Student: What chemical problem does this site on a PDZ domain-containing protein from Clupeocephala pose for an 84-residue minibinder?

The target sequence is: MVSPLRKFYFSLCYPDLGLPATNQNWPEAFGFRLGGTGPSYILSVVEGSSAYLAGLQPGDQVVDIEGQDVTNLSTPALIALAQTLKTVPPSIGVVSRIEQVS

The starting binder is: SEAERESLRVLRRRANRRIERFERRREEAEREAEREGVPRARYAAMVRIIREGGRYVLVTDLYLVDPGGENATLLLRVFRRVQQ

A model of the two together, with the target as the first chain:
Amino acid sequence: MVSPLRKFYFSLCYPDLGLPATNQNWPEAFGFRLGGTGPSYILSVVEGSSAYLAGLQPGDQVVDIEGQDVTNLSTPALIALAQTLKTVPPSIGVVSRIEQVS
Amino acid sequence: SEAERESLRVLRRRANRRIERFERRREEAEREAEREGVPRARYAAMVRIIREGGRYVLVTDLYLVDPGGENATLLLRVFRRVQQ
Repeated sequence: MVSPLRKFYFSLCYPDLGLPATNQNWPEAFGFRLGGTGPSYILSVVEGSSAYLAGLQPGDQVVDIEGQDVTNLSTPALIALAQTLKTVPPSIGVVSRIEQVS
Repeated sequence: SEAERESLRVLRRRANRRIERFERRREEAEREAEREGVPRARYAAMVRIIREGGRYVLVTDLYLVDPGGENATLLLRVFRRVQQ
């Protein structure tokens, strides 16, 4: 089920921080770093990067890459998998740890 | 349920704050890019909330728009959930 609440489009005129031609330097070349030994989480995000613009945040747990469930992969295995993918950069799915609002 | 409604309110606030932050930074980046003659990159984003497995999920898709405007390449899709 899809319940779209808000859609918007915008253009950004920020300098391109590099559209890498390959995934060989994923994730750092795309503006973020991974932590953990499996499952992986976002350790840090470079301001202004594509990762930053897409809303990745430290603490997000990586659960999906290009449609593949990666929750059981070690971080080195996830990086190796990402570096084999044809889509540059690969899309990723994350789950955020969120402070409870009561 | 009340917990689900609260999760939706949290996600809507996050989405709105993100949009406001992007709008401010976009305006600043445009002015700086014009002053410095830096090449412009065009991005588009869609932010939506979907229901998945009884939970609300915030989905953000970021695209790079080709210079000709004919194609958009998905750069990143982020699914964000409220953790209980």

Tutor: The site mixes nonpolar patches, charged side chains and an exposed strand edge, so a binder must cover greasy surface without stranding polar groups away from water. This one brings a helix and three strands. All structures and binding outcomes here are computer predictions, not measurements.

Student: I'll compare each mutant with the parent sequence, meaning the best design so far. What does L76D do?

Tutor: It is predicted to destabilize the complex. L76, on the binder's third strand, nestles against target A51, A54, L56 and I92, and with aspartate no reliable binding arrangement emerges. Burying a charge in that nonpolar patch is probably too costly.

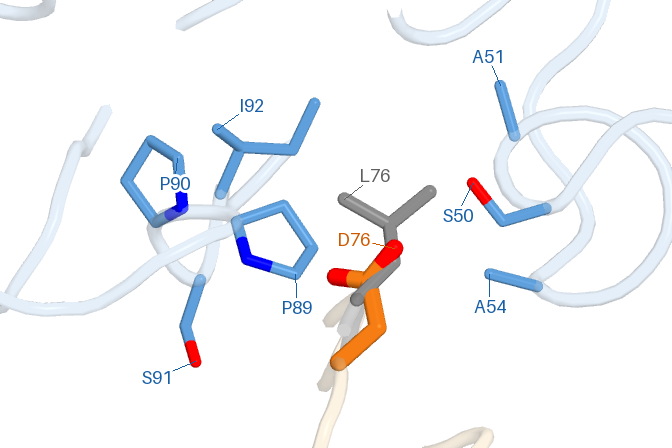
L76D near target A51, A54 and I92, with the old side chain gray, the new one orange and target residues blue. The close-ups each come from a single predicted structure, whose polar contacts are dashed; the text goes by what most predictions agree on, which may be fewer bonds.

Student: And V10L+L62R?

Tutor: The modelled interaction gets much weaker, and the binder's placement becomes uncertain. In the parent sequence, helix residue V10 meets target V101, while L62 on the second strand covers target S50, L53 and A54. Arginine seems ill suited to that patch, but the swaps aren't tested separately.

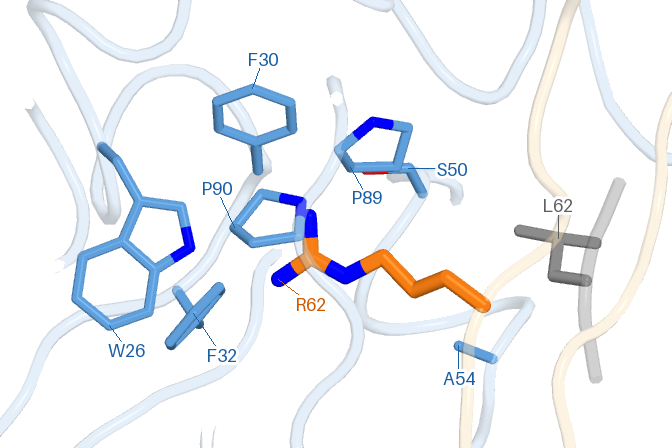
L62R beside target F30, S50 and A54.

Student: What about E6K+R80A?

Tutor: Predicted binding is about unchanged. Helix position 6 only grazes target V101 either way. R80, on the third strand, has a salt bridge to target D60 and hydrogen bonds to target S96 and the G55 backbone. Alanine loses these, while binder R21 gains contact with target Y52. Exposed polar bonds may add little because water competes for them.

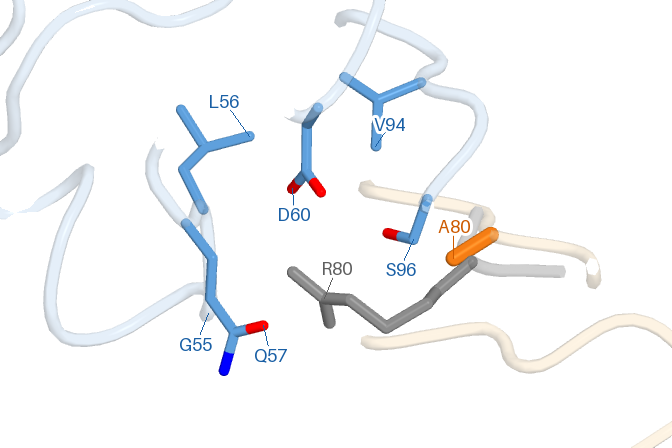
R80A with target G55, D60 and S96.

Student: How does P39L+I49T fare?

Tutor: The modelled interaction weakens, with no dependable pose. Loop residue P39 has no lasting target contact, and first-strand I49 only brushes target S3 and L5, so the contacts don't explain it.

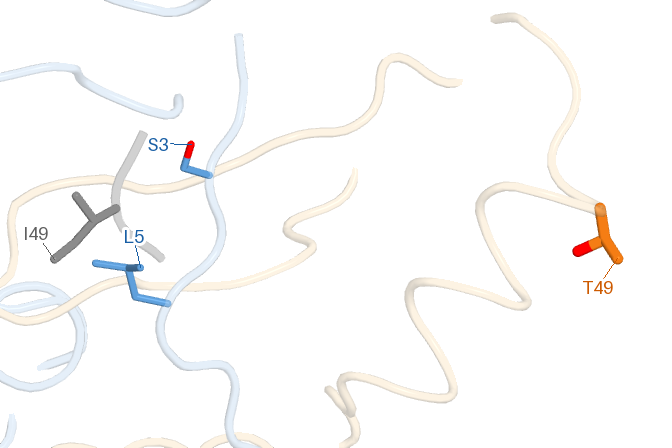
I49T, laid onto the earlier design's pose, near target S3 and L5.

Student: What happens with R25A?

Tutor: This swap is predicted to stabilize the complex, and it joins the parent sequence. The helix trades a salt bridge to target E47 for nonpolar contact with target F10. Binder T73 and L75 also reach target L19 and L17, respectively, though some contacts elsewhere go. A small side chain may let the binder settle differently.

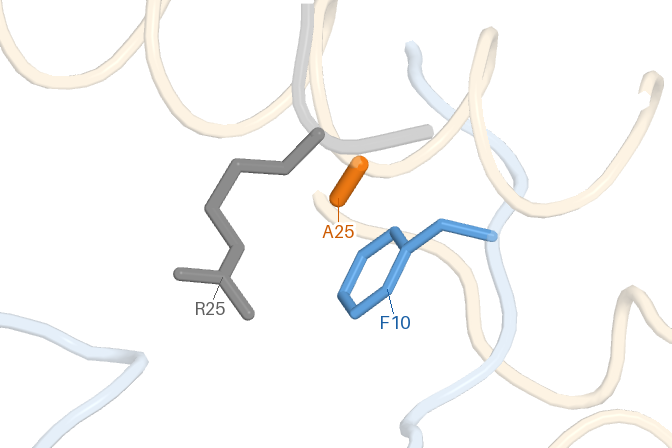
R25A beside target F10, with the old binder laid onto the new pose.

Student: And L8E+Q83S?

Tutor: Together they weaken the modelled interaction. Helix residue L8 touches target V2, which glutamate doesn't hold. On the third strand, serine makes a backbone hydrogen bond with target S96 but gives up Q83's contact with target V95. Lost packing at either position could be responsible.

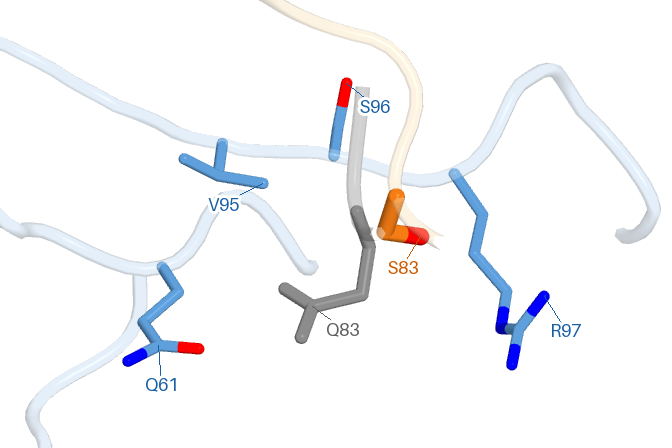
Q83S alongside target V95 and S96.

Student: What does R17E+Y43P give?

Tutor: A stronger modelled interaction, so both swaps carry forward. Helix position 17 has no steady contact before or after. First-strand Y43 lies against target F10, L12 and L17, with hydrogen bonds to the target backbone; proline drops those bonds and rests on target L17 and L53. Binder L74 gains target P89, and binder L75 gains target G18. Better seating against these loops may outweigh the losses, though neither swap can be credited alone.

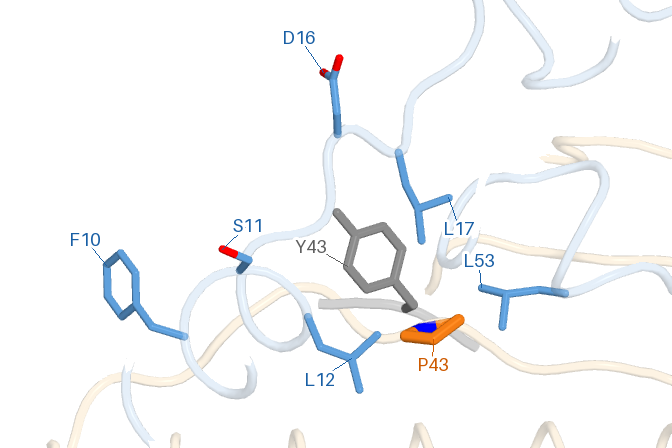
Y43P among target F10, L12, L17 and L53.

Student: How about E27I+L74M?

Tutor: The pair is predicted to destabilize the complex greatly. Helix position 27 stays off the target. Third-strand L74 sits against target P89, whereas methionine merely skims it, and binder L75 loses target G18. Branched leucine may fit better, although an effect of E27I can't be excluded.

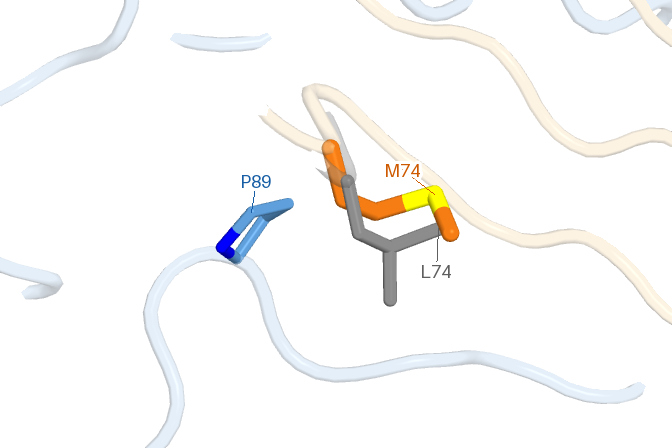
L74M next to target P89.

Student: And its neighbour, L75H?

Tutor: The modelled interaction becomes far weaker. L75 lies along the target loop at L17, G18 and L19. Histidine keeps both leucine contacts and hydrogen-bonds to target S50, but misses target G18, while binder L74 loses target P89. The new bond apparently can't repay a disturbed nonpolar fit.

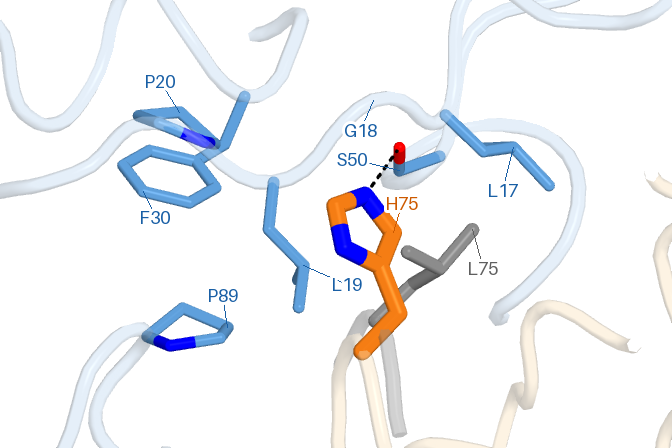
L75H with target L17, G18, L19 and S50.

Student: What comes of V10M+F79W?

Tutor: Predicted stability hardly moves. Methionine extends the helix's contact from target I98 to R97 and E99 as well. On the third strand, tryptophan exchanges target S91 for V63, D64 and G93, keeping the backbone hydrogen bonds to target I92 and V94. Touching more surface isn't automatically a gain.

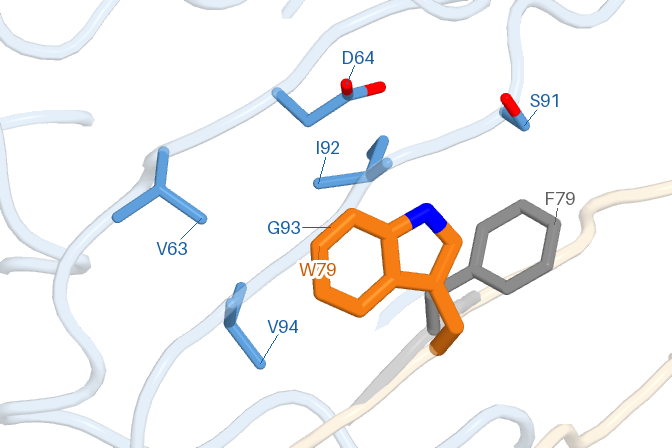
F79W near target V63, D64, I92 and V94.

Student: What about E6F+L62W?

Tutor: A large destabilization is predicted, and the binder can't be placed reliably. E6 has no stable contact in the parent sequence, while L62 fits against target S50 and L53. Tryptophan may be too bulky there. Both it and arginine exceed leucine in size, but each comes with a second swap.

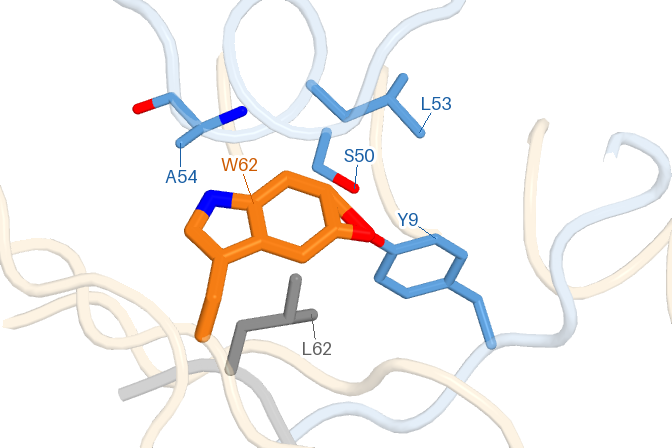
L62W beside target S50, L53 and A54.

Student: And E28Y+E36I?

Tutor: The modelled interaction holds level. Along the helix, tyrosine loses E28's faint touch on target Y9 and L12, while isoleucine newly reaches that same L12. These contacts seem peripheral.

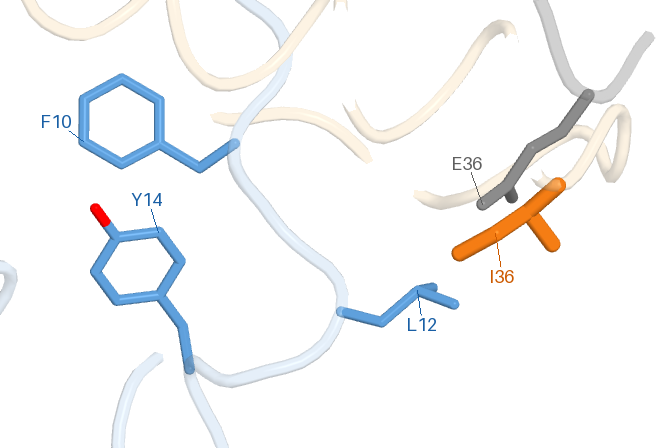
E36I near target F10, L12 and Y14.

Student: Does Q83A change anything?

Tutor: Very little in predicted binding. Alanine gives up glutamine's packing against target V95 and the backbone bond to target S96. This end of the strand looks tolerant, which casts some suspicion on L8E in the earlier pair.

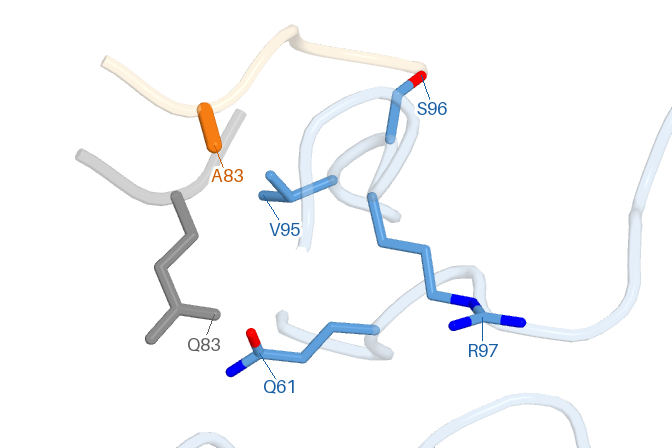
Q83A alongside target V95 and S96.

Student: What does F79M do?

Tutor: It leaves the complex about as stable in the model. The ring's contact with target S91 goes, but the backbone bonds to target I92 and V94 remain.

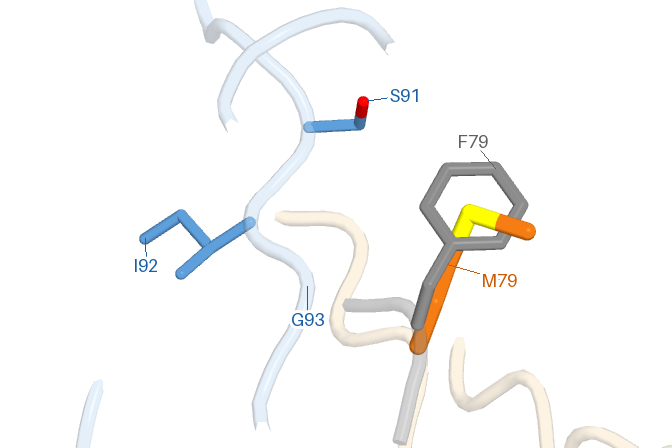
F79M beside target S91, I92 and G93.

Student: And a charge there, F79R?

Tutor: Again the modelled interaction is similar, despite a new salt bridge to target D64. Every side chain tried here keeps the same backbone bonds, suggesting that strand pairing is this position's main job.

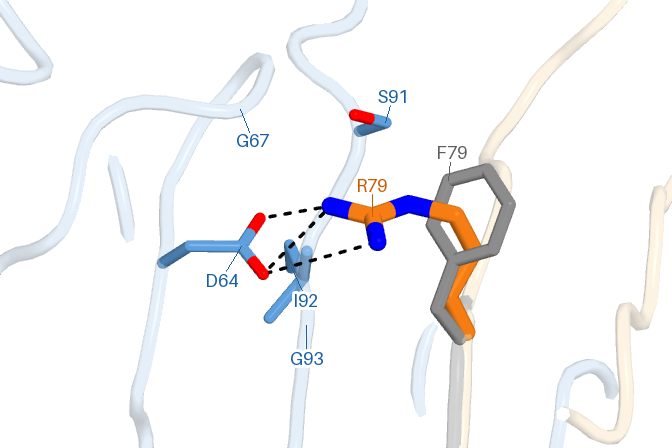
F79R with target D64, I92 and G93.

Student: How does L75F compare?

Tutor: It is predicted to destabilize the complex severely, leaving no trustworthy pose. Phenylalanine is nonpolar, so greasiness alone seems insufficient against target L17, G18 and L19. Taken with histidine, it suggests that this loop suits leucine's shape better than a flat ring.

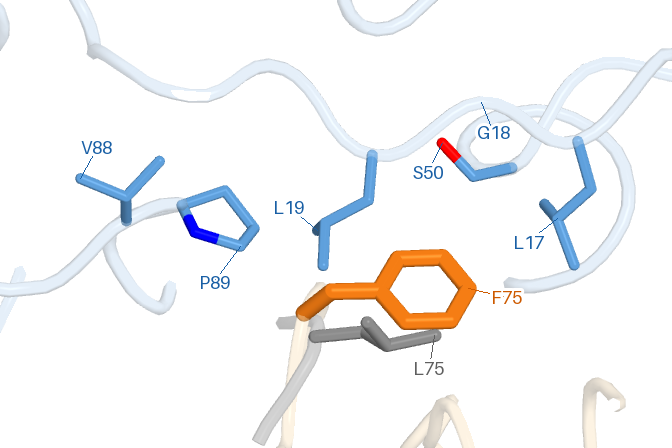
L75F near target L17, G18, L19 and P89.

Student: What about E28L+A29S?

Tutor: The predicted effect is neutral. The binder shifts, leucine meets target F10, and position 29 goes from grazing target C13 to grazing target F10.

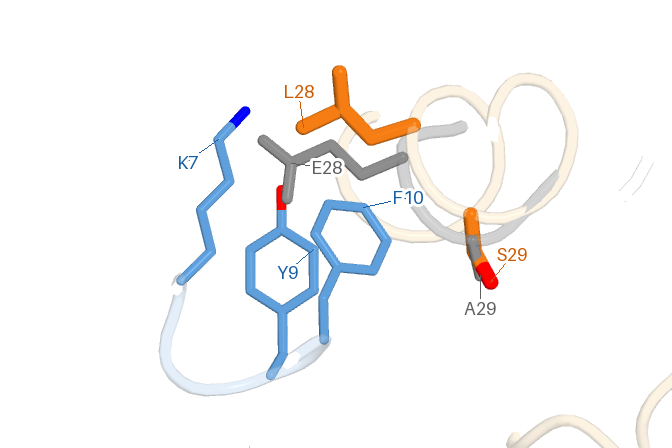
E28L+A29S near target Y9 and F10, with the old binder laid onto the new pose.

Student: And E28D?

Tutor: Modelled strength stays much the same. The pose moves, and the shorter acid loses the light touch on target Y9 and L12. Position 28 appears to accept aromatic, aliphatic and acidic residues alike.

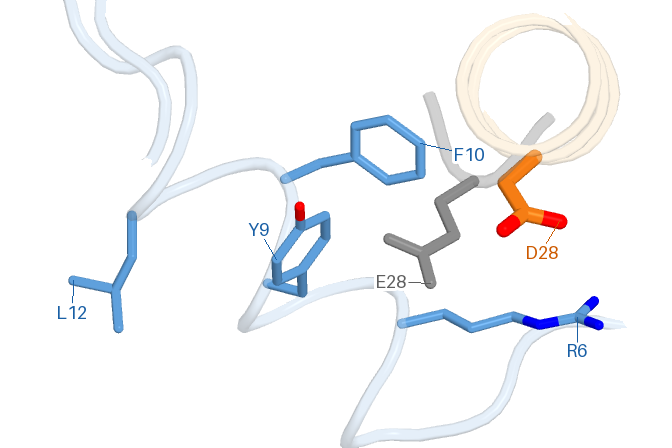
E28D near target Y9, F10 and L12.

Student: What happens with R18A+F22V?

Tutor: The modelled interaction gets much stronger, and both swaps are kept. In the parent sequence, R18 leans on target G55 and F22 has no steady contact. Now the pose shifts: V22 and A25 press against target L53, which A18 just brushes. Binder E17 hydrogen-bonds to target Q57, and binder R21 to the backbone of target Y52. Smaller side chains plausibly let the two helices fit more closely, though each swap's share is unknown.

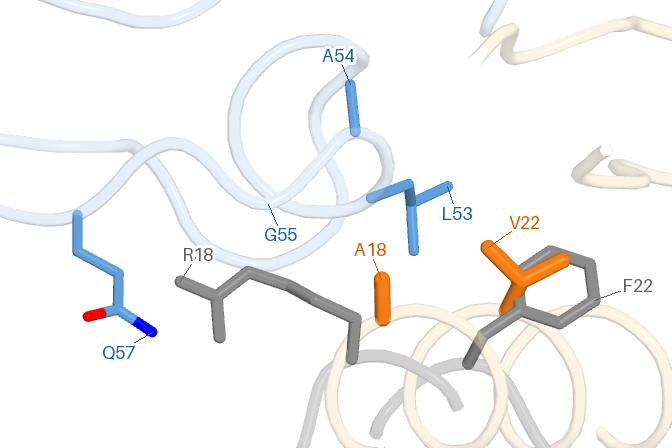
R18A+F22V facing target L53, A54, G55 and Q57.

Student: Which design comes out best overall?

Tutor: The one carrying R17E+R18A+F22V+R25A+Y43P, with a confidently modelled interface and far stronger predicted binding than the start.

Its sequence is: SEAERESLRVLRRRANEAIERVERAREEAEREAEREGVPRARPAAMVRIIREGGRYVLVTDLYLVDPGGENATLLLRVFRRVQQ

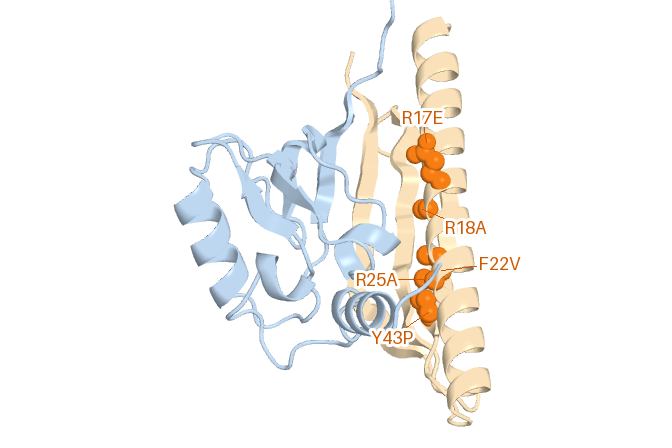
The whole final complex, with the target pale blue, the binder pale orange and side chains that differ from the start as orange spheres.

Student: So what does this target want from a binder?

Tutor: The predictions favor a strand, binder positions 77 to 83, whose backbone pairs with target I92, V94 and S96, next to a group of well-fitted leucines. Binder L76 covers target F30, A54 and I92, and binder L75 follows the target loop from L17 to L19. Paired swaps also point, less firmly, to keeping L74 against target P89 and L62 against target S50 and L53.

Around target L53, they favor compact side chains: A18, V22 and A25 on the binder's helix, with P43 nearby. Binder positions 28, 79, 80 and 83 look tolerant, and an extra salt bridge or hydrogen bond is no assurance of stronger predicted binding. What they disfavor is an acid at binder position 76, a ring at 75 and, probably, a large side chain at 62.